The site on bacterial serine acetyltransferase posed a mixed chemical problem: its loops set hydrophobic side chains beside charged ones and exposed backbone, so a binder had to bury the first while leaving the polar groups satisfied.

The target sequence was: MTSTYFDPTAEISPSARIGEGTRIWNWTKIRESVCIGEEVSIGQHCYIDYGVVIGDRCKLQNGVNVYHGVTIGDEVFVGPSVTFTNDLRPRAVGDWDVTPTHVGNGASIGANATIVCGVEIGELAMVGAGSVVIDDVLPGTLVVGNPARIVYSQNDPELQGTEDDG

The starting nanobody was: EVQLLESGGGEVQPGGSLRLSCAASGFTIGEYNMSWYRQAPGKQREWVSHISTGGLILYAESVKGRFTISRDNAKNTLYLQMSSLRAEDTAVYYCARWVEEEFGPFIVWGQGTLVTVKP

Backbone model:
């Protein structure tokens, strides 16, 4: 059974609810009203904004930024330096316009990916490292690139009954 | 060498049942996240079911309540119990092993086994 651990350098709001066995590492900030499930690992230098919901058994690697409006299900892997945005038109002055993002159970997001707000990342979806996601990702599919596109590795476009002039 | 060998496919009537097996060699099946996928003729390969090392079990909406994924670590074998089969379940079914890479996931595929649900 994994014991709960919060590194002394982490700044965790008293109003955050954090499940048993969750570990939070160095210099990570957990804002107000955050809900984090059981047996979660949150790496160093992460930012978890107010009201963010993270399910059970997730792994958020170092340097992950999760802004208000994001909900993350169970057993989600979030690679190092992944950033979720929450405003499609950010400005230095003026109103903050939050657009929500949802990540389904079992999704895996590769290192240094950017998740532009307003998307649904489906259950068991895979986002390749360095990708920029601007549209929903269907459950059980792999997307890569900037902008991220579905990859049909077992269905090479040339082989799927569609002639391509190559 | 890593190998995945599916078996148990065949012809079945609508409403019938089949049990697919995936025998793994070259690795210990309980140490990896495992999935079933399927591909009907002329269609894209689609995810069916998933079992994680942490006990998370997921199903595509189209098969929920009808299919059950499991594994037997002693036999190094993944299973898919299919019931209440429908014509749209006709496909080649593939066993898939997930390999976690630092920069993204990678899947090792089996050879596939054909399931045909007769009209």
């Amino acid at each position: 059974m994994t014991s709960t651990y919060f590194d002394p350098t982490a700044e965790i709001s008293p109003s955050a609810r954090i499940g048993e066995g969750t570990r939070i590492w160095n210099w990570t900030k957990i804002r107000e009203s955050v809900c984090i499930g059981e047996e979660v690992s949150i790496g160093q230098h992460c930012y978890i904004d107010y009201g963010v919901v993270i399910g059970d058994r997730c792994k958020l690697q170092n340097g992950v930024n999760v802004y208000h409006g994001v909900t993350i299900g169970d057993e989600v892997f979030v690679g190092p330096s992944v950033t979720f945005t929450n405003d499609l038109r950010p400005r230095a002055v003026g109103d903050w316009d939050v657009t929500p993002t949802h990540v389904g159970n079992g999704a895996s997001i590769g290192a240094n990916a950017t998740i532009v707000c307003g998307v649904e990342i489906g259950e068991l979806a895979m986002v390749g490292a360095g990708s920029v996601v601007i549209d929903d990702v269907l459950p059980g599919t792999l997307v890569v690139g900037n902008p991220a596109r579905i990859v049909y590795s077992q269905n090479d476009p040339e082989l799927q009954g569609t002639e391509d002039d190559g | 060498e890593v190998q995945l060998l599916e078996s148990g496919g065949g012809e079945v009537q609508p409403g019938g049942s089949l049990r697919l097996s995936c025998a793994a060699s070259g690795f210990t099946i309980g140490e990896y996240n495992m999935s079933w996928y399927r591909q009907a003729p002329g269609k894209q390969r689609e995810w069916v079911s998933h079992i994680s090392t942490g006990g998370l079990i997921l199903y595509a909406e189209s098969v929920k309540g009808r299919f059950t994924i499991s594994r037997d670590n002693a036999k190094n074998t993944l299973y898919l119990q299919m019931s209440s089969l429908r014509a749209e379940d006709t496909a080649v079914y593939y066993c898939a092993r997930w390999v976690e890479e630092e920069f993204g996931p990678f899947i090792v595929w089996g050879q596939g086994t054909l399931v045909t649900v007769k009209p």

All structures and outcomes were computed, so read every effect on binding as a prediction. Numbering ran sequentially along each chain, without an antibody scheme.

The first mutant changed tryptophan 98 to glycine in CDR3, removing a ring that lay against target Leu124 and Met126. Predicted binding was much weaker than for the starting design. No reliable pose emerged, perhaps because glycine left that hydrophobic patch uncovered.

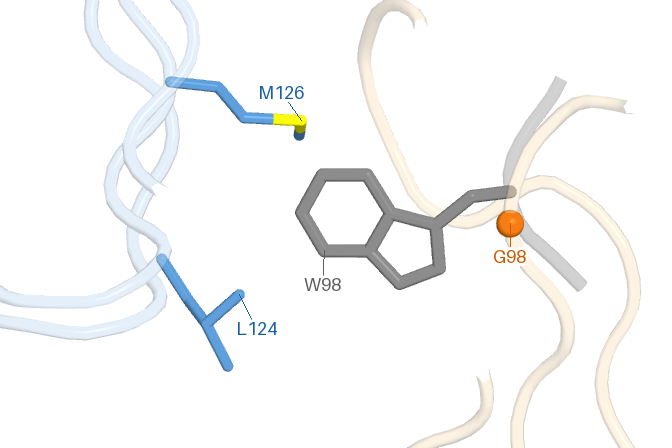
Tryptophan 98 to glycine beside target Leu124 and Met126, with the old side chain gray, the new residue orange and the target blue. Each close-up shows one of several predicted models, with close polar atoms joined by dashes; the discussion ignores those that don't recur across predictions.

Again from the start came tryptophan 98 to histidine, glycine 104 to glutamate and proline 105 to valine, all in CDR3. Pro105 had shared target Met126 with Trp98, while Gly104 had no steady partner. The mutant underperformed in silico. Its placement was uncertain, and no single swap could be blamed.

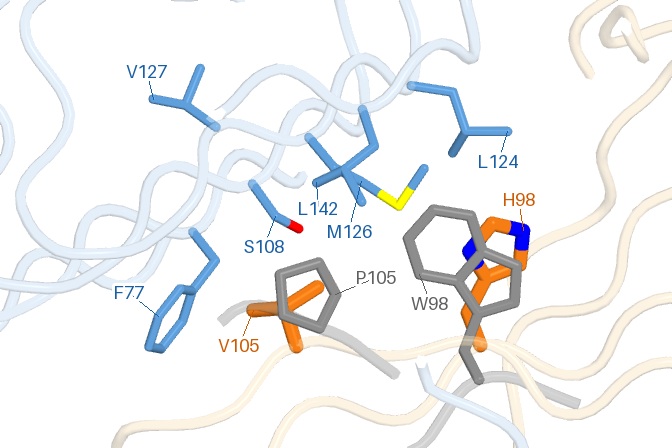
Proline 105 to valine and tryptophan 98 to histidine near target Phe77, Leu124 and Met126.

Proline 105 to valine was next combined with threonine 53 to valine and glycine 54 to serine in CDR2. Thr53 had made no lasting contact, and Gly54 had grazed target Arg57 and Glu75. Predicted affinity was higher, making this the current lead. Ser54 hydrogen-bonded to both charged residues, and Val105 settled on target Phe77 and Ser108. In the shifted pose, binder Glu100 formed a salt bridge with target Lys59, and binder Phe103 reached target Pro80. Any of these gains could have contributed.

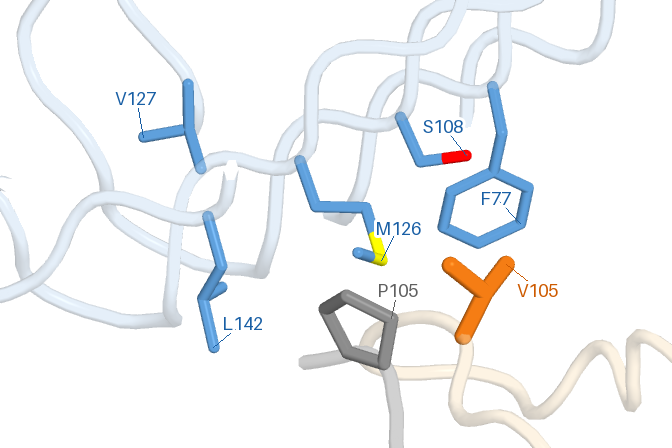
Proline 105 to valine near target Phe77, Ser108 and Met126.

That lead received serine 54 to arginine, tryptophan 98 to tyrosine and glutamate 100 to tryptophan, at the new hydrogen bonds, the hydrophobic patch and the salt bridge, respectively. The combination was computed to be strongly unfavorable. Tyr98 preserved the packing, but Trp100 could not pair with target Lys59. Arg54 bridged to target Glu39 while lying close to target Arg57, so charge repulsion probably compounded the lost polar contacts.

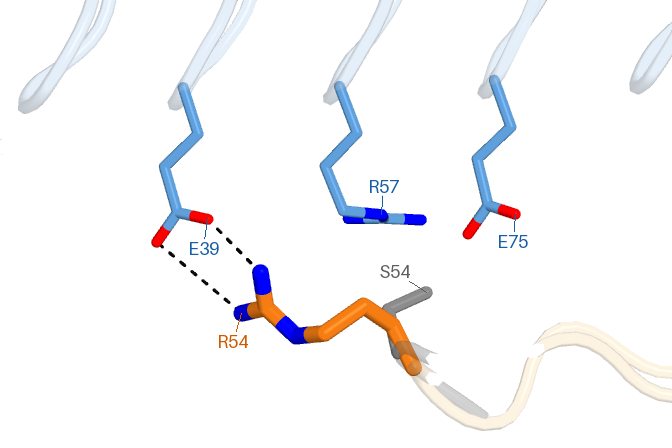
Serine 54 to arginine among target Glu39, Arg57 and Glu75.

Another mutant carried leucine 56 to asparagine, glutamate 101 to tyrosine and glutamate 102 to histidine. Leu56 had rested on target Glu75, Glu101 had brushed target Phe77, and the Glu102 backbone had hydrogen-bonded to target Gln61. Predicted affinity was far lower. Without a dependable pose, the cause stayed unresolved.

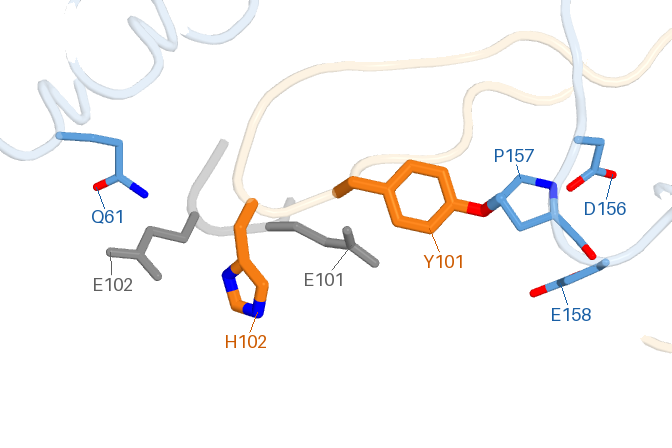
Glutamate 101 to tyrosine and glutamate 102 to histidine near target Gln61, Asp156 and Glu158.

Within CDR3, glutamate 101 to glycine accompanied phenylalanine 103 to tyrosine and glycine 104 to glutamate. Positions 101 and 104 had skimmed target Phe77, while Phe103 had covered target Pro80 and Ala111, sharing a backbone hydrogen bond with the latter. This set was predicted to be beneficial and became the current lead. Tyr103 kept those contacts, and Glu104 hydrogen-bonded to the backbone of target Ala129. That bond plausibly anchored the loop, although its share was not isolated.

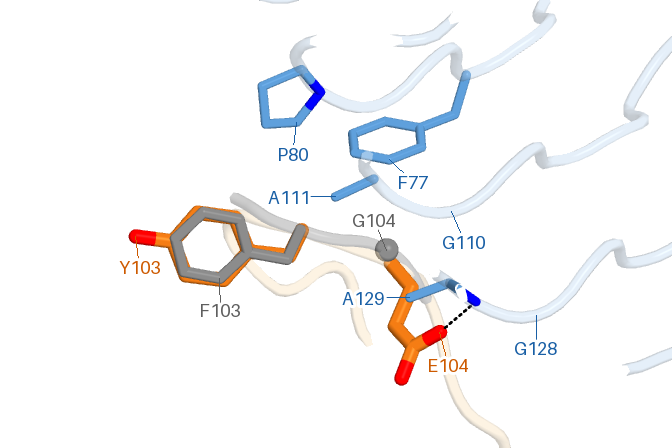
Phenylalanine 103 to tyrosine and glycine 104 to glutamate near target Pro80, Ala111 and Ala129.

A single swap, glutamate 104 to tryptophan, then replaced the partner of target Ala129. Predicted binding was weaker. Trp104 found no steady contact, the pose moved, and binder Trp109 left target Asn155. An indole cannot accept hydrogen bonds as a carboxylate does, which likely mattered here.

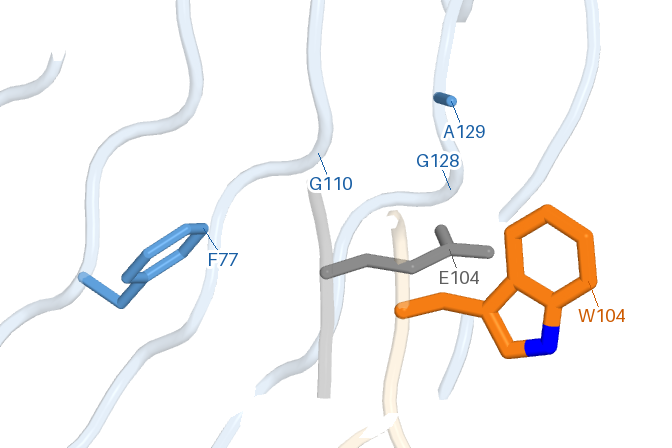
Glutamate 104 to tryptophan near target Phe77, Gly128 and Ala129.

In CDR1, isoleucine 29 to phenylalanine altered a residue with no stable target contact. The mutant outperformed the current lead in silico and replaced it. The pose shifted, but Phe29 also lacked a partner, so the contacts did not explain the gain.

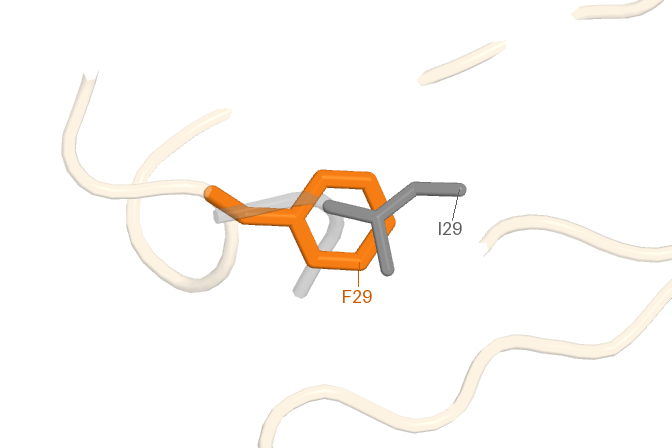
Isoleucine 29 to phenylalanine, with no target residue near enough to draw.

Serine 52 to threonine, serine 54 to glycine and glutamate 104 to aspartate followed. Between them, the old side chains had hydrogen-bonded to target Glu75, Arg57 and Ala129. The swaps were predicted to be highly deleterious, and no convincing pose remained. Removing a hydroxyl and shortening the acidic side chain may have broken several bonds together.

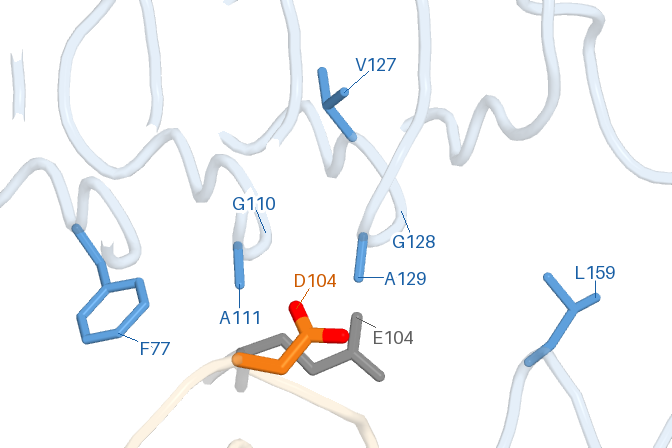
Glutamate 104 to aspartate near target Gly110, Gly128 and Ala129.

The next mutant combined serine 54 to threonine, tyrosine 103 to methionine and valine 105 to serine. Their target partners had been Arg57 and Glu75, Pro80 and Ala111, and Phe77 and Ser108, respectively. Predicted affinity was much lower. Thr54 and Met103 retained their contacts in a shifted pose, whereas Ser105 hydrogen-bonded to target Ser108 and left Phe77. That bond may have been poor compensation for hydrophobic burial.

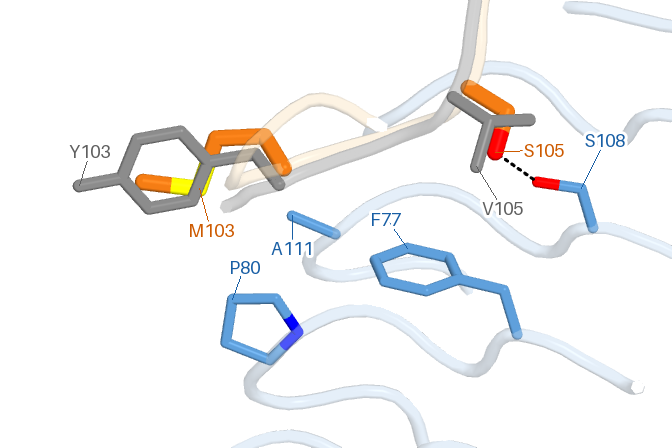
Tyrosine 103 to methionine and valine 105 to serine near target Phe77, Pro80, Ser108 and Ala111.

Phenylalanine 29 to isoleucine, tyrosine 103 to phenylalanine and glutamate 104 to glycine restored starting residues. Only Tyr103 and Glu104 had engaged the target, at Pro80, Ala111 and Ala129. In silico, the mutant underperformed by a wide margin. Phe103 still held target Ala111, but the Ala129 bond vanished and binder Leu58 slipped from target Glu123, consistent with Glu104 helping to set the pose.

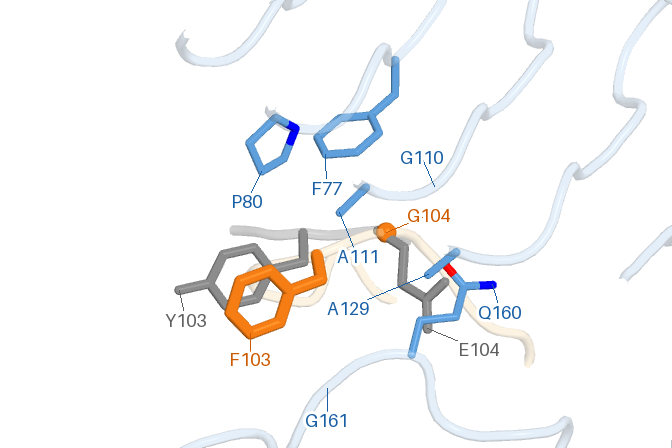
Tyrosine 103 to phenylalanine and glutamate 104 to glycine near target Ala111, Ala129 and Gln160.

CDR2 then took serine 52 to arginine, leucine 56 to threonine and leucine 58 to isoleucine. Ser52 and Leu56 had met target Glu75, and Leu58 had lain across target Asn105 and Glu123. Predicted binding was far weaker, with no trustworthy pose. Arginine may have been too long despite its complementary charge, though the other swaps clouded that reading.

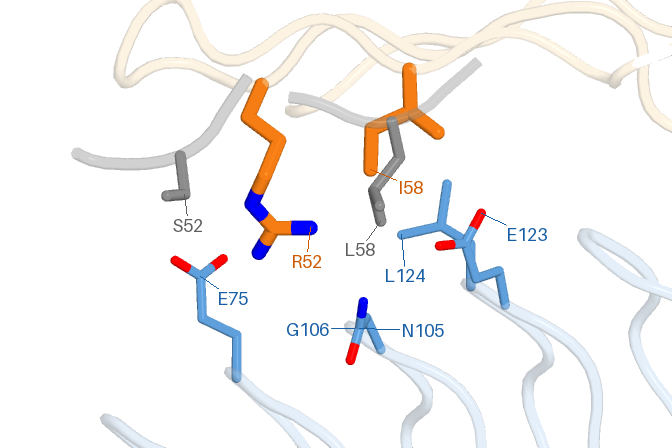
Serine 52 to arginine and leucine 58 to isoleucine near target Glu75, Asn105 and Glu123.

Alone, serine 52 to tyrosine replaced the small hydrogen-bond partner of target Glu75. It was computed to be very unfavorable. The nanobody could not be placed reliably, suggesting that the hydroxyl needed a short side chain.

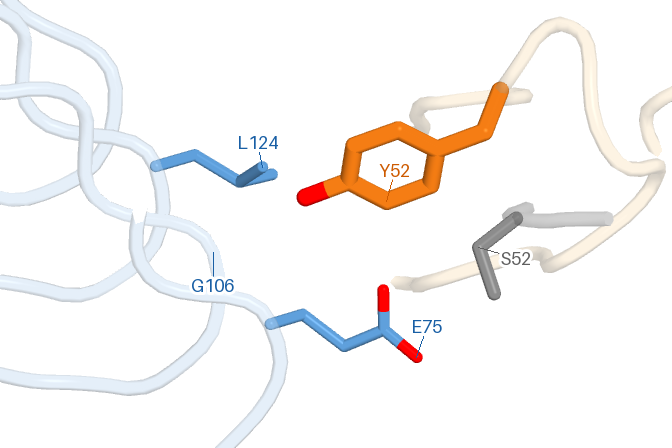
Serine 52 to tyrosine near target Glu75, Gly106 and Leu124.

Serine 35 to aspartate, in CDR1 at the edge of target Leu124, came with tyrosine 103 to lysine and valine 105 to threonine, whose predecessors had covered target Pro80 and Phe77. Predicted affinity was sharply lower. No clear pose resulted; placing charged and polar groups against these nonpolar surfaces was probably costly.

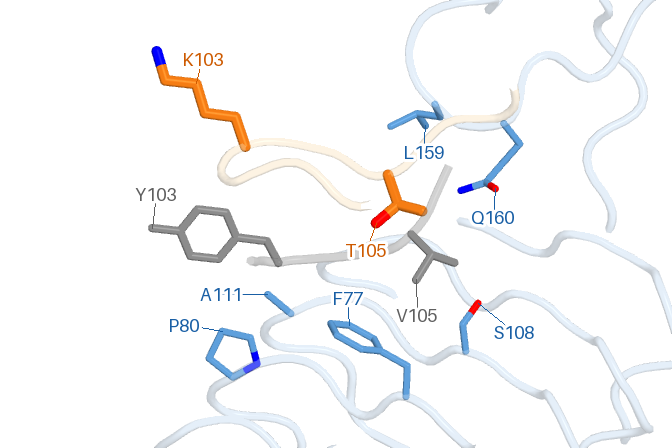
Tyrosine 103 to lysine and valine 105 to threonine, laid onto the earlier design's pose, near target Phe77, Pro80 and Ala111.

Leucine 58 to tyrosine enlarged the residue lying on target Asn105 and Glu123. The swap was predicted to be strongly deleterious. Tyr58 kept both partners and added target Leu124, but the pose moved and binder Leu56 lost target Glu75. The ring may have levered CDR2 out of position.

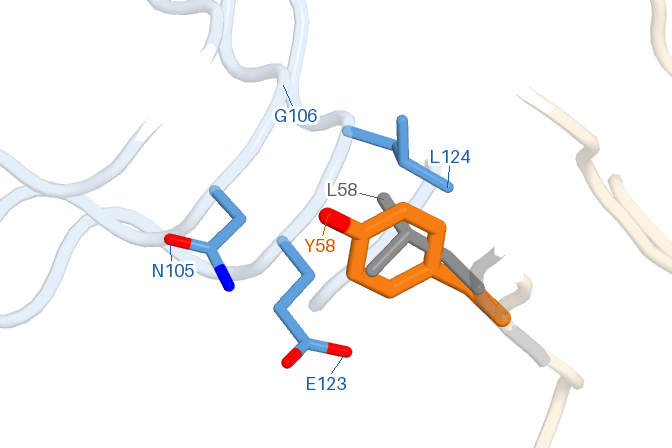
Leucine 58 to tyrosine against target Asn105, Glu123 and Leu124.

At the same spot, leucine 58 to serine was joined by tryptophan 98 to phenylalanine, over target Leu124 and Met126, and glycine 101 to phenylalanine, beside target Phe77. This mutant greatly underperformed in silico. Its pose was too uncertain to reveal which swap mattered.

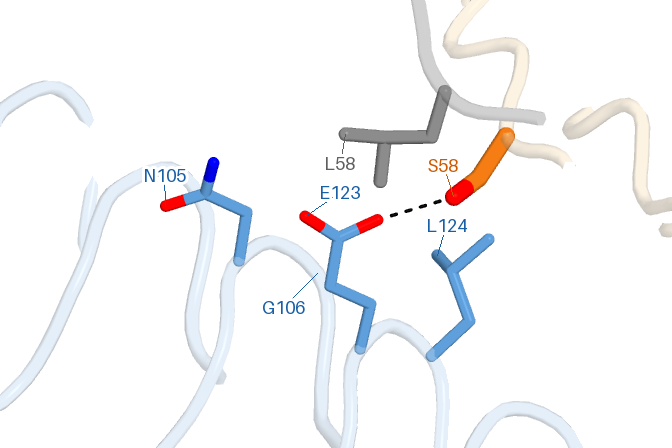
Leucine 58 to serine near target Asn105, Glu123 and Leu124.

Histidine 50 to methionine exchanged a CDR2 ring resting on target Leu124 for a flexible chain. Predicted binding was much weaker, and no settled pose appeared. The ring's shape or polarity may have counted for more than hydrophobicity.

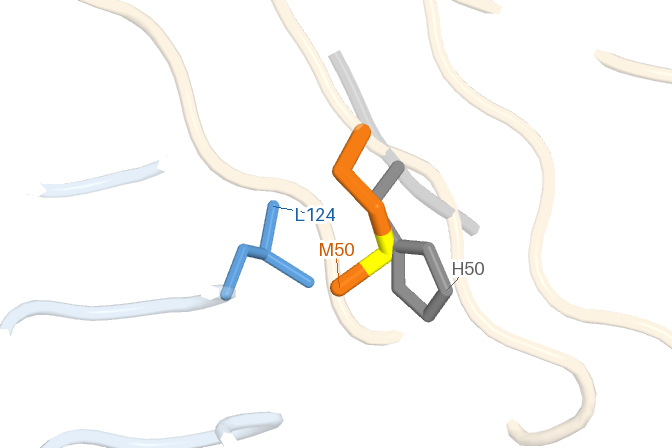
Histidine 50 to methionine beside target Leu124.

Tryptophan 98 to histidine was then made alone, shrinking the ring on target Leu124 and Met126. Predicted affinity was higher, and the swap was kept. His98 touched only Leu124, so the contacts offered no explanation; perhaps the smaller ring suited the remodelled CDR3.

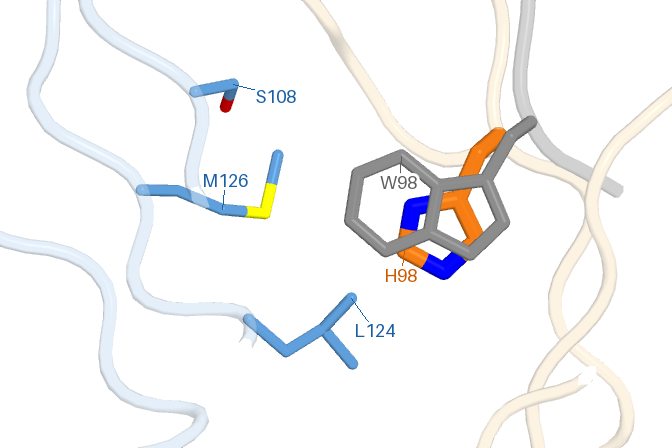
Tryptophan 98 to histidine near target Ser108, Leu124 and Met126.

That mutant was the best overall, with a confidently modelled interface and far stronger predicted binding than the start. It carried Phe29, Val53, Ser54, His98, Gly101, Tyr103, Glu104 and Val105.

Its sequence was: EVQLLESGGGEVQPGGSLRLSCAASGFTFGEYNMSWYRQAPGKQREWVSHISVSGLILYAESVKGRFTISRDNAKNTLYLQMSSLRAEDTAVYYCARHVEGEYEVFIVWGQGTLVTVKP

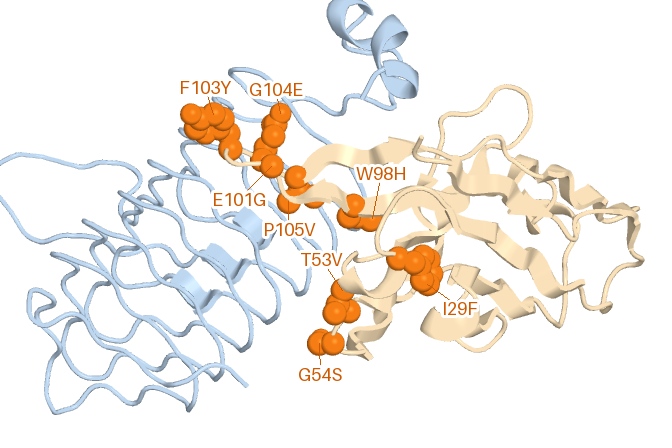
The final complex, with the target pale blue, the binder pale orange and side chains differing from the start as orange spheres.

For this target, the predictions favored small hydroxyls at binder positions 52 and 54 facing target Glu75 and Arg57, with glutamates at 100 and 104 reaching target Lys59 and the Ala129 backbone. They favored rings around target Leu124 (binder Trp47, His50 and His98), leucines at 56 and 58, an aromatic at 103 on target Ala111, and aliphatic Val105 and Ile107 over the target's Phe77 and Met126 patch. They disfavored bulk at 52, 58 and 104, methionine at 50, glycine at 98, and combinations placing positive charge at 54 or polarity at 105. Context mattered too: His98, Glu104 and Val105 were computed to be unfavorable together in the starting nanobody, yet all belonged to the design the predictions favored most.